Interviewer: A glutamate on one helix of the target sits where the nanobody's CDR1 and CDR2 loops meet. The target is a zinc ribbon domain-containing protein from Bacteroidota.

Target sequence: MEVSMEREQVDYILVYFSYLMTSDEALALRHCTSSEKLATMTEGDREKMTPIYLSKGWLTDEKDALDLLKDGIDRFYQNVAERIMAEHADKVFMNKCPKCGRLARTPKARQCGHCGNEWR

Starting nanobody: EVQLVESGGGLVQAGGFLRLSCELRGSGKADVVTAWFRQAPGKEREFVAGMGALKISAEFVKGRFTISRDNAKSTVYLQMSSLKPEDTAIYFCARFVLNRSGGTLKFEEYWGRGTQVTVSS

How should we read the results?

Designer: Every structure and outcome is a computed prediction, not a measurement. Numbering is sequential along each chain, making that glutamate Glu36. Each step mutates the parent, the best design so far.

Interviewer: Is binding preserved with Ala53 to Val and Phe107 to Trp? In CDR2, Ala53 touches target Cys32 and Glu36; in CDR3, Phe107 touches target Leu38, Thr50 and Leu59.

Designer: No, predicted binding is greatly reduced. Val53 adds contacts and Trp107 hydrogen-bonds to target Thr50, but the pose shifts and CDR1 loses contact with target His31. The combined bulk may displace the loops.

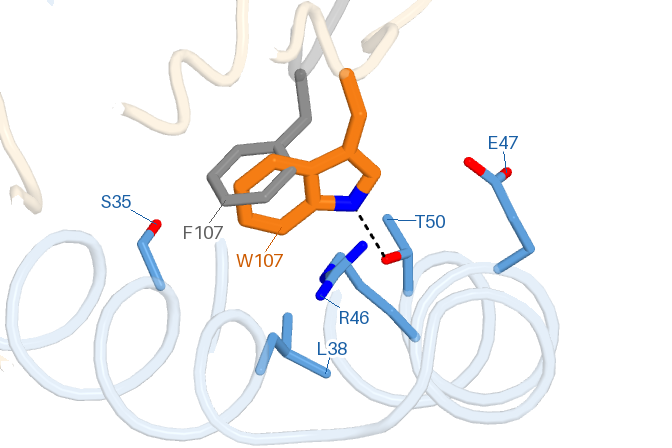
Phe107 to Trp near target Leu38, Arg46 and Thr50, old binder overlaid on the new pose, with the old side chain gray, the new orange and target residues blue. Each close-up shows one of several predicted models, with close polar atoms joined by dashes; the text follows the consensus of the predictions, so the two can differ.

Interviewer: How does Ala53 to Val fare with Ile56 to Arg? CDR2's Ile56 rests against target Glu36.

Designer: It fares far worse in the prediction. No reliable pose emerges, so contacts cannot explain it.

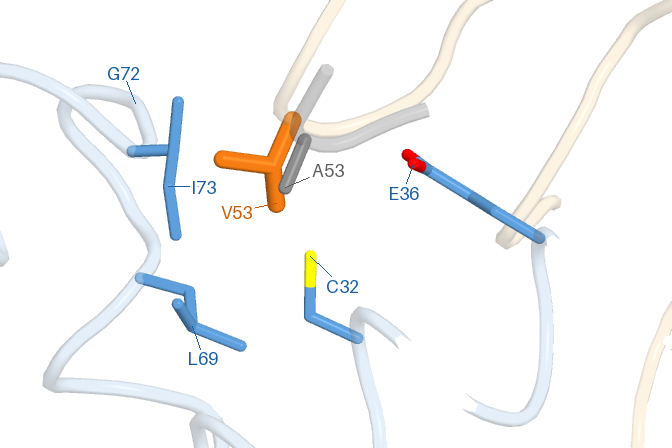
Ala53 to Val, overlaid on the earlier pose near target Cys32, Glu36 and Ile73.

Interviewer: Should Ile56 to Thr with Phe96 to Glu be avoided? CDR3's Phe96 lies against target Ala39 and Arg46.

Designer: Not necessarily; the pair is predicted to be neutral. But the pose is different, with Thr56 at target Ile52 and Glu96 at target Tyr53 and Trp58, so it says little about the original site. The parent stays.

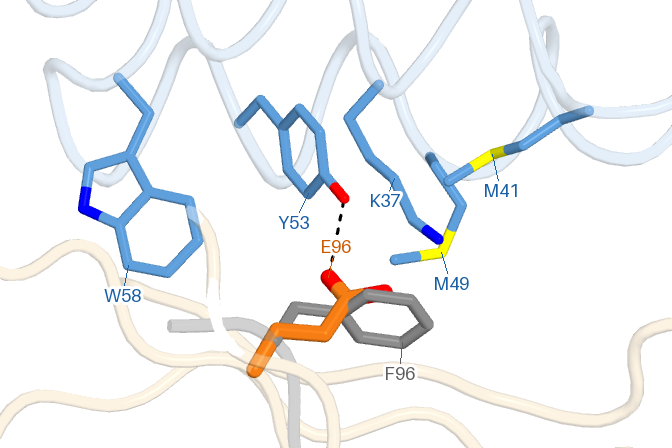
Phe96 to Glu near target Tyr53 and Trp58, with the old binder overlaid on the new pose.

Interviewer: How do Ile56 to Phe and Leu105 to Ala alter recognition? CDR3's Leu105 touches target Leu54 and Asp61.

Designer: Modelled recognition worsens. Phe56 reaches target Thr40, while binder Ala53 and Leu54 leave target Cys32. Ala105 keeps its partners but presumably buries less surface. Either mutation could be responsible.

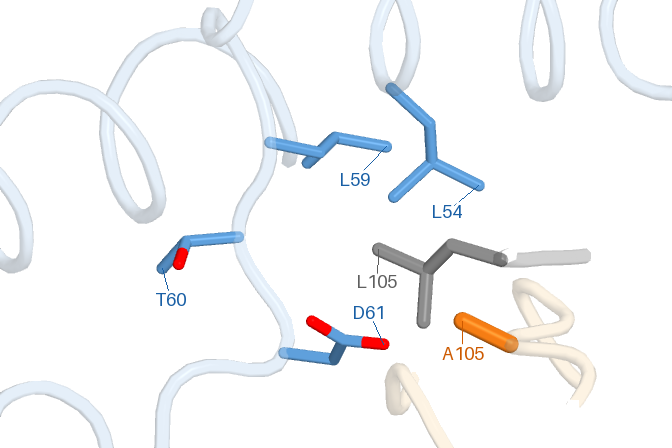
Leu105 to Ala beside target Leu54 and Asp61.

Interviewer: Do Val33 to Arg and Leu98 to Ser improve binding? CDR1's Val33 meets target Ser35, Glu36 and Ala39; CDR3's Leu98 meets target Leu59 and Thr60.

Designer: No, predicted binding is far worse, and the placement is uncertain. Making both hydrophobic contacts polar may be too costly.

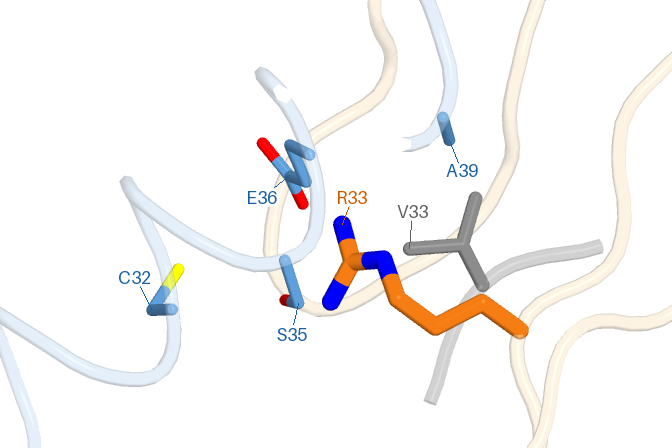
Val33 to Arg, overlaid on the earlier pose near target Ser35, Glu36 and Ala39.

Interviewer: Is binding preserved with Ile56 to Val and Phe96 to Ala, trimming the side chains against target Glu36 and Ala39?

Designer: No, it is predicted to fall sharply, with no dependable pose. Lost packing is plausible, but the mutations cannot be separated.

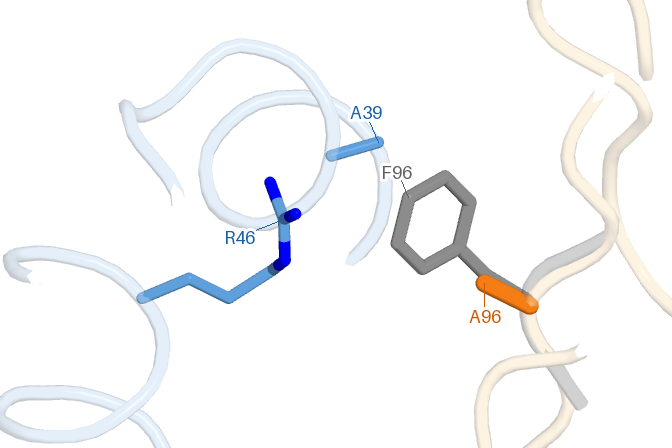
Phe96 to Ala, overlaid on the earlier pose near target Ala39 and Arg46.

Interviewer: How do Val33 to Ile, Ile56 to Arg and Phe107 to Trp fare together, at those contacts around target Ser35, Glu36 and Leu38?

Designer: They fare better in the prediction and become the parent. The pose shifts. Ile33 touches target Ser35 and Glu36, and Arg56 hydrogen-bonds to target Thr33's backbone. Trp107 lies against target Ser35, Leu38 and Arg46 and hydrogen-bonds to Thr50, which phenylalanine cannot do. Arg56 and Trp107 each did badly alongside Val53, so context seems to matter.

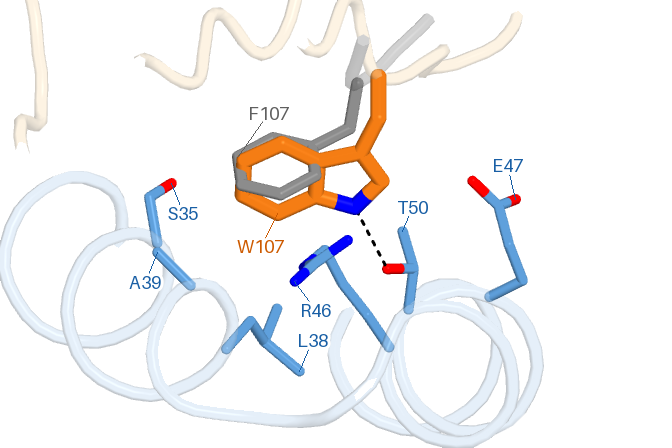
Phe107 to Trp near target Ser35, Leu38, Arg46 and Thr50, with the old binder overlaid on the new pose.

Interviewer: Should Asp31 to Phe with Glu109 to Asp be avoided? CDR1's Asp31 touches target Gly72 and Ile73, hydrogen-bonding to the latter's backbone. CDR3's Glu109 forms a salt bridge with target Arg46, near Glu43 and Glu47.

Designer: No, they boost predicted binding and are carried forward. Phe31 settles against target Cys32, Glu36 and Ile73, a partly hydrophobic patch that probably suits a ring. The shorter Asp109 keeps the salt bridge and is no longer near target Glu47, perhaps easing repulsion.

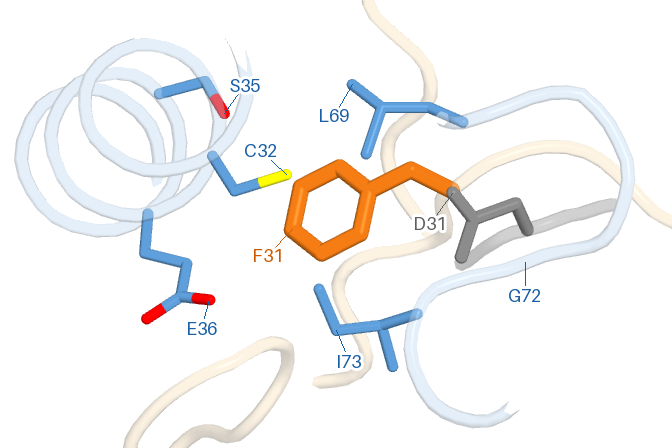
Asp31 to Phe beside target Cys32, Glu36 and Ile73.

Interviewer: How do Ala30 to Gly and Asn99 to Lys alter recognition? CDR1's Ala30 grazes target Leu69, Lys70 and Gly72; CDR3's Asn99 has no lasting contact.

Designer: Modelled recognition improves, giving a new parent. Gly30 makes a backbone-to-backbone hydrogen bond with target Lys70, and Phe31 gains packing on target Leu69. Glycine's flexibility may let the loop come closer. Lys99 makes no stable contact, though its charge could contribute.

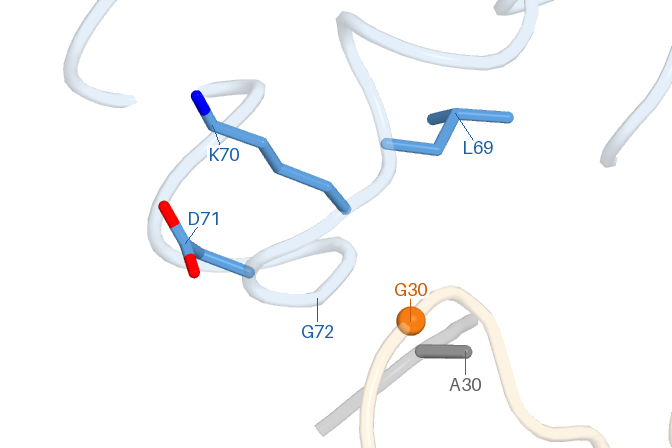
Ala30 to Gly beside target Leu69, Lys70 and Gly72.

Interviewer: Do Phe31 to Tyr, Leu54 to Arg and Trp107 to Phe improve binding? Phe31 and Trp107 sit as described; CDR2's Leu54 touches target Thr33, and its backbone hydrogen-bonds to target Glu36.

Designer: No, predicted binding is worse. Tyr31 adds hydrogen bonds to target Cys32's backbone and Glu36, and Arg54 keeps leucine's contacts. Phe107 lacks the Thr50 bond and Ser35 contact with the target, a plausible but unisolated cause.

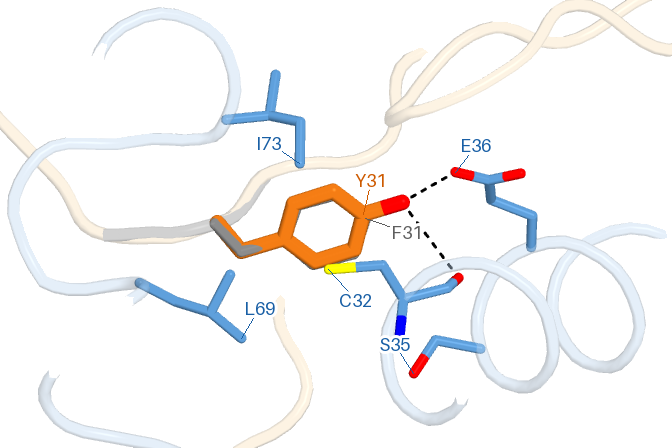
Phe31 to Tyr beside target Cys32, Glu36, Leu69 and Ile73.

Interviewer: Is binding preserved with Ala53 to Val and Leu54 to Ser? Both backbones hydrogen-bond to target Glu36, and Ala53 also contacts target Ile73 and Tyr77.

Designer: Yes, essentially preserved in the prediction; the parent stays. Both backbone bonds to Glu36 survive, and Ser54 and Arg56 add polar contacts to it, perhaps offsetting Phe31's lost packing. So Val53 can be tolerated here.

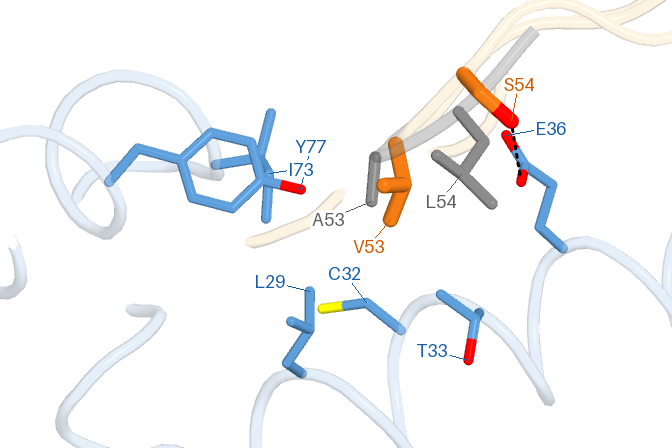
Ala53 to Val and Leu54 to Ser near target Cys32, Thr33, Glu36 and Ile73.

Interviewer: How do Gly30 to Thr, Ile33 to Leu and Gly52 to Thr fare? Gly30 bonds to target Lys70, Ile33 meets target Ser35, Glu36 and Ala39, and CDR2's Gly52 brushes target Glu36 and Ile73.

Designer: They are predicted to fare worse. Thr30 still hydrogen-bonds to Lys70 and Thr52 presses on Glu36, but Leu33 retains only Glu36, and Phe31 loses most of its packing. Crowding may unseat CDR1.

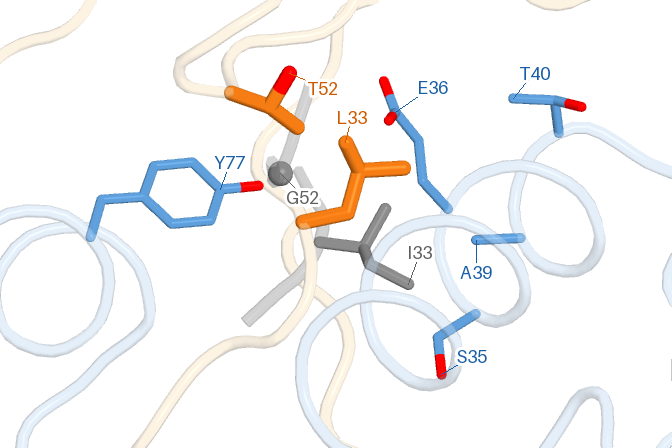
Ile33 to Leu and Gly52 to Thr near target Ser35, Glu36 and Ala39.

Interviewer: Should Arg56 to Leu with Gly103 to Met be avoided? Arg56 contacts target Thr33 and Lys37; CDR3's Gly103 skims target Asp61.

Designer: Not necessarily; the predicted effect is neutral, so the parent stays. Leu56 leans on target Glu36 instead, and Met103 remains peripheral. Arginine appears dispensable here.

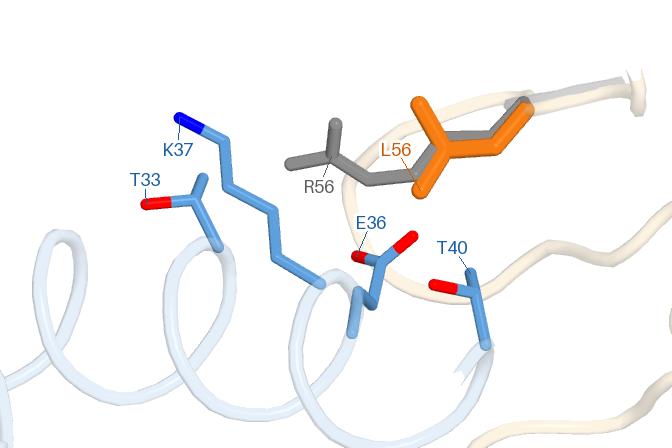
Arg56 to Leu near target Thr33, Glu36 and Lys37.

Interviewer: How do Phe31 to Tyr and Arg100 to Asn alter recognition? Phe31 fills its patch by target Ile73, while CDR3's Arg100 touches target Asp61, Lys63 and Leu66.

Designer: Modelled recognition is about unchanged, and the parent stays. Tyr31 keeps the ring contacts and adds its hydrogen bonds again. Asn100 retains only Asp61, including a hydrogen bond to its backbone. This suggests the earlier loss with Tyr31 owes more to Arg54 or Phe107.

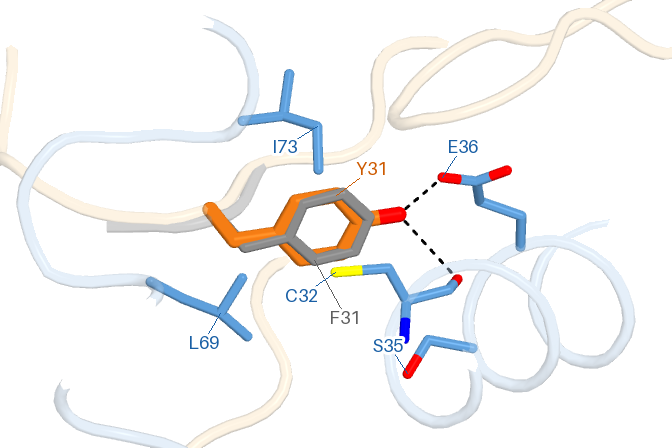
Phe31 to Tyr near target Cys32, Glu36, Leu69 and Ile73.

Interviewer: Do Gly30 to Pro and Gly52 to Ala improve binding? Those are the glycines by target Lys70 and Glu36.

Designer: No, predicted binding is worse. Pro30 touches target Lys70 and Asp71 but loses the backbone bond, perhaps because proline is rigid and has no amide hydrogen. Ala52 meets target Glu36, while Phe31 loses that contact and target Leu69. As before, both glycines change together, so neither is isolated.

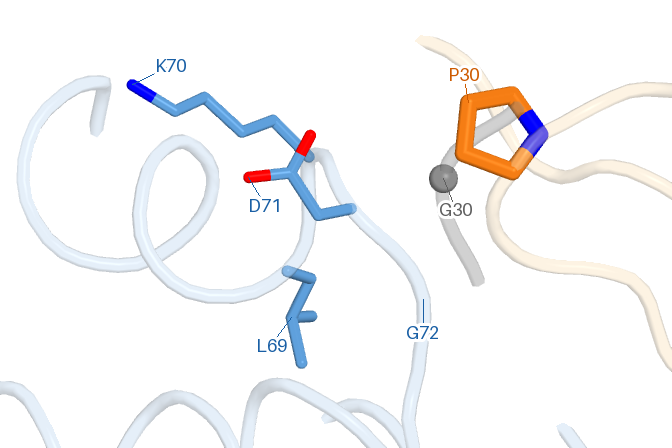
Gly30 to Pro beside target Lys70 and Asp71.

Interviewer: Which design comes out best?

Designer: The parent carrying Gly30, Phe31, Ile33, Arg56, Lys99, Trp107 and Asp109. It is predicted to bind far better than the start, with a confidently modelled interface.

Its sequence: EVQLVESGGGLVQAGGFLRLSCELRGSGKGFVITAWFRQAPGKEREFVAGMGALKRSAEFVKGRFTISRDNAKSTVYLQMSSLKPEDTAIYFCARFVLKRSGGTLKWEDYWGRGTQVTVSS

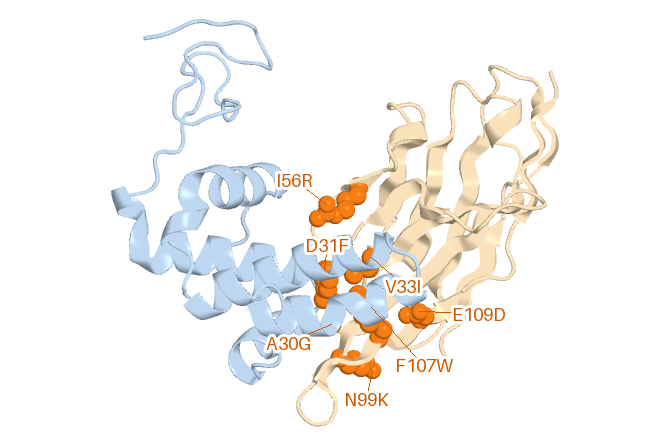
The final complex, target pale blue and binder pale orange, with side chains that differ from the start as orange spheres.

Interviewer: What does this target want from a binder?

Designer: The predictions favor a close fit around target Glu36: backbone hydrogen bonds from binder positions 53 and 54, an aromatic ring at 31 and isoleucine at 33. They favor glycine at 30, against target Lys70, and at 52. Position 56 accepts arginine or leucine.

In CDR3, they favor tryptophan at 107 reaching target Thr50, a short acid at 109 facing target Arg46, and hydrophobic side chains at 96, 98 and 105 over target Ala39, Leu59 and Leu54. Framework Phe47 covers target Thr40, while framework Arg69 and Asn71 engage target Asp74.

They disfavor replacing both glycines, trimming those CDR3 hydrophobes and putting arginine at 33. Since mutations always come in groups, each single-position preference remains an inference.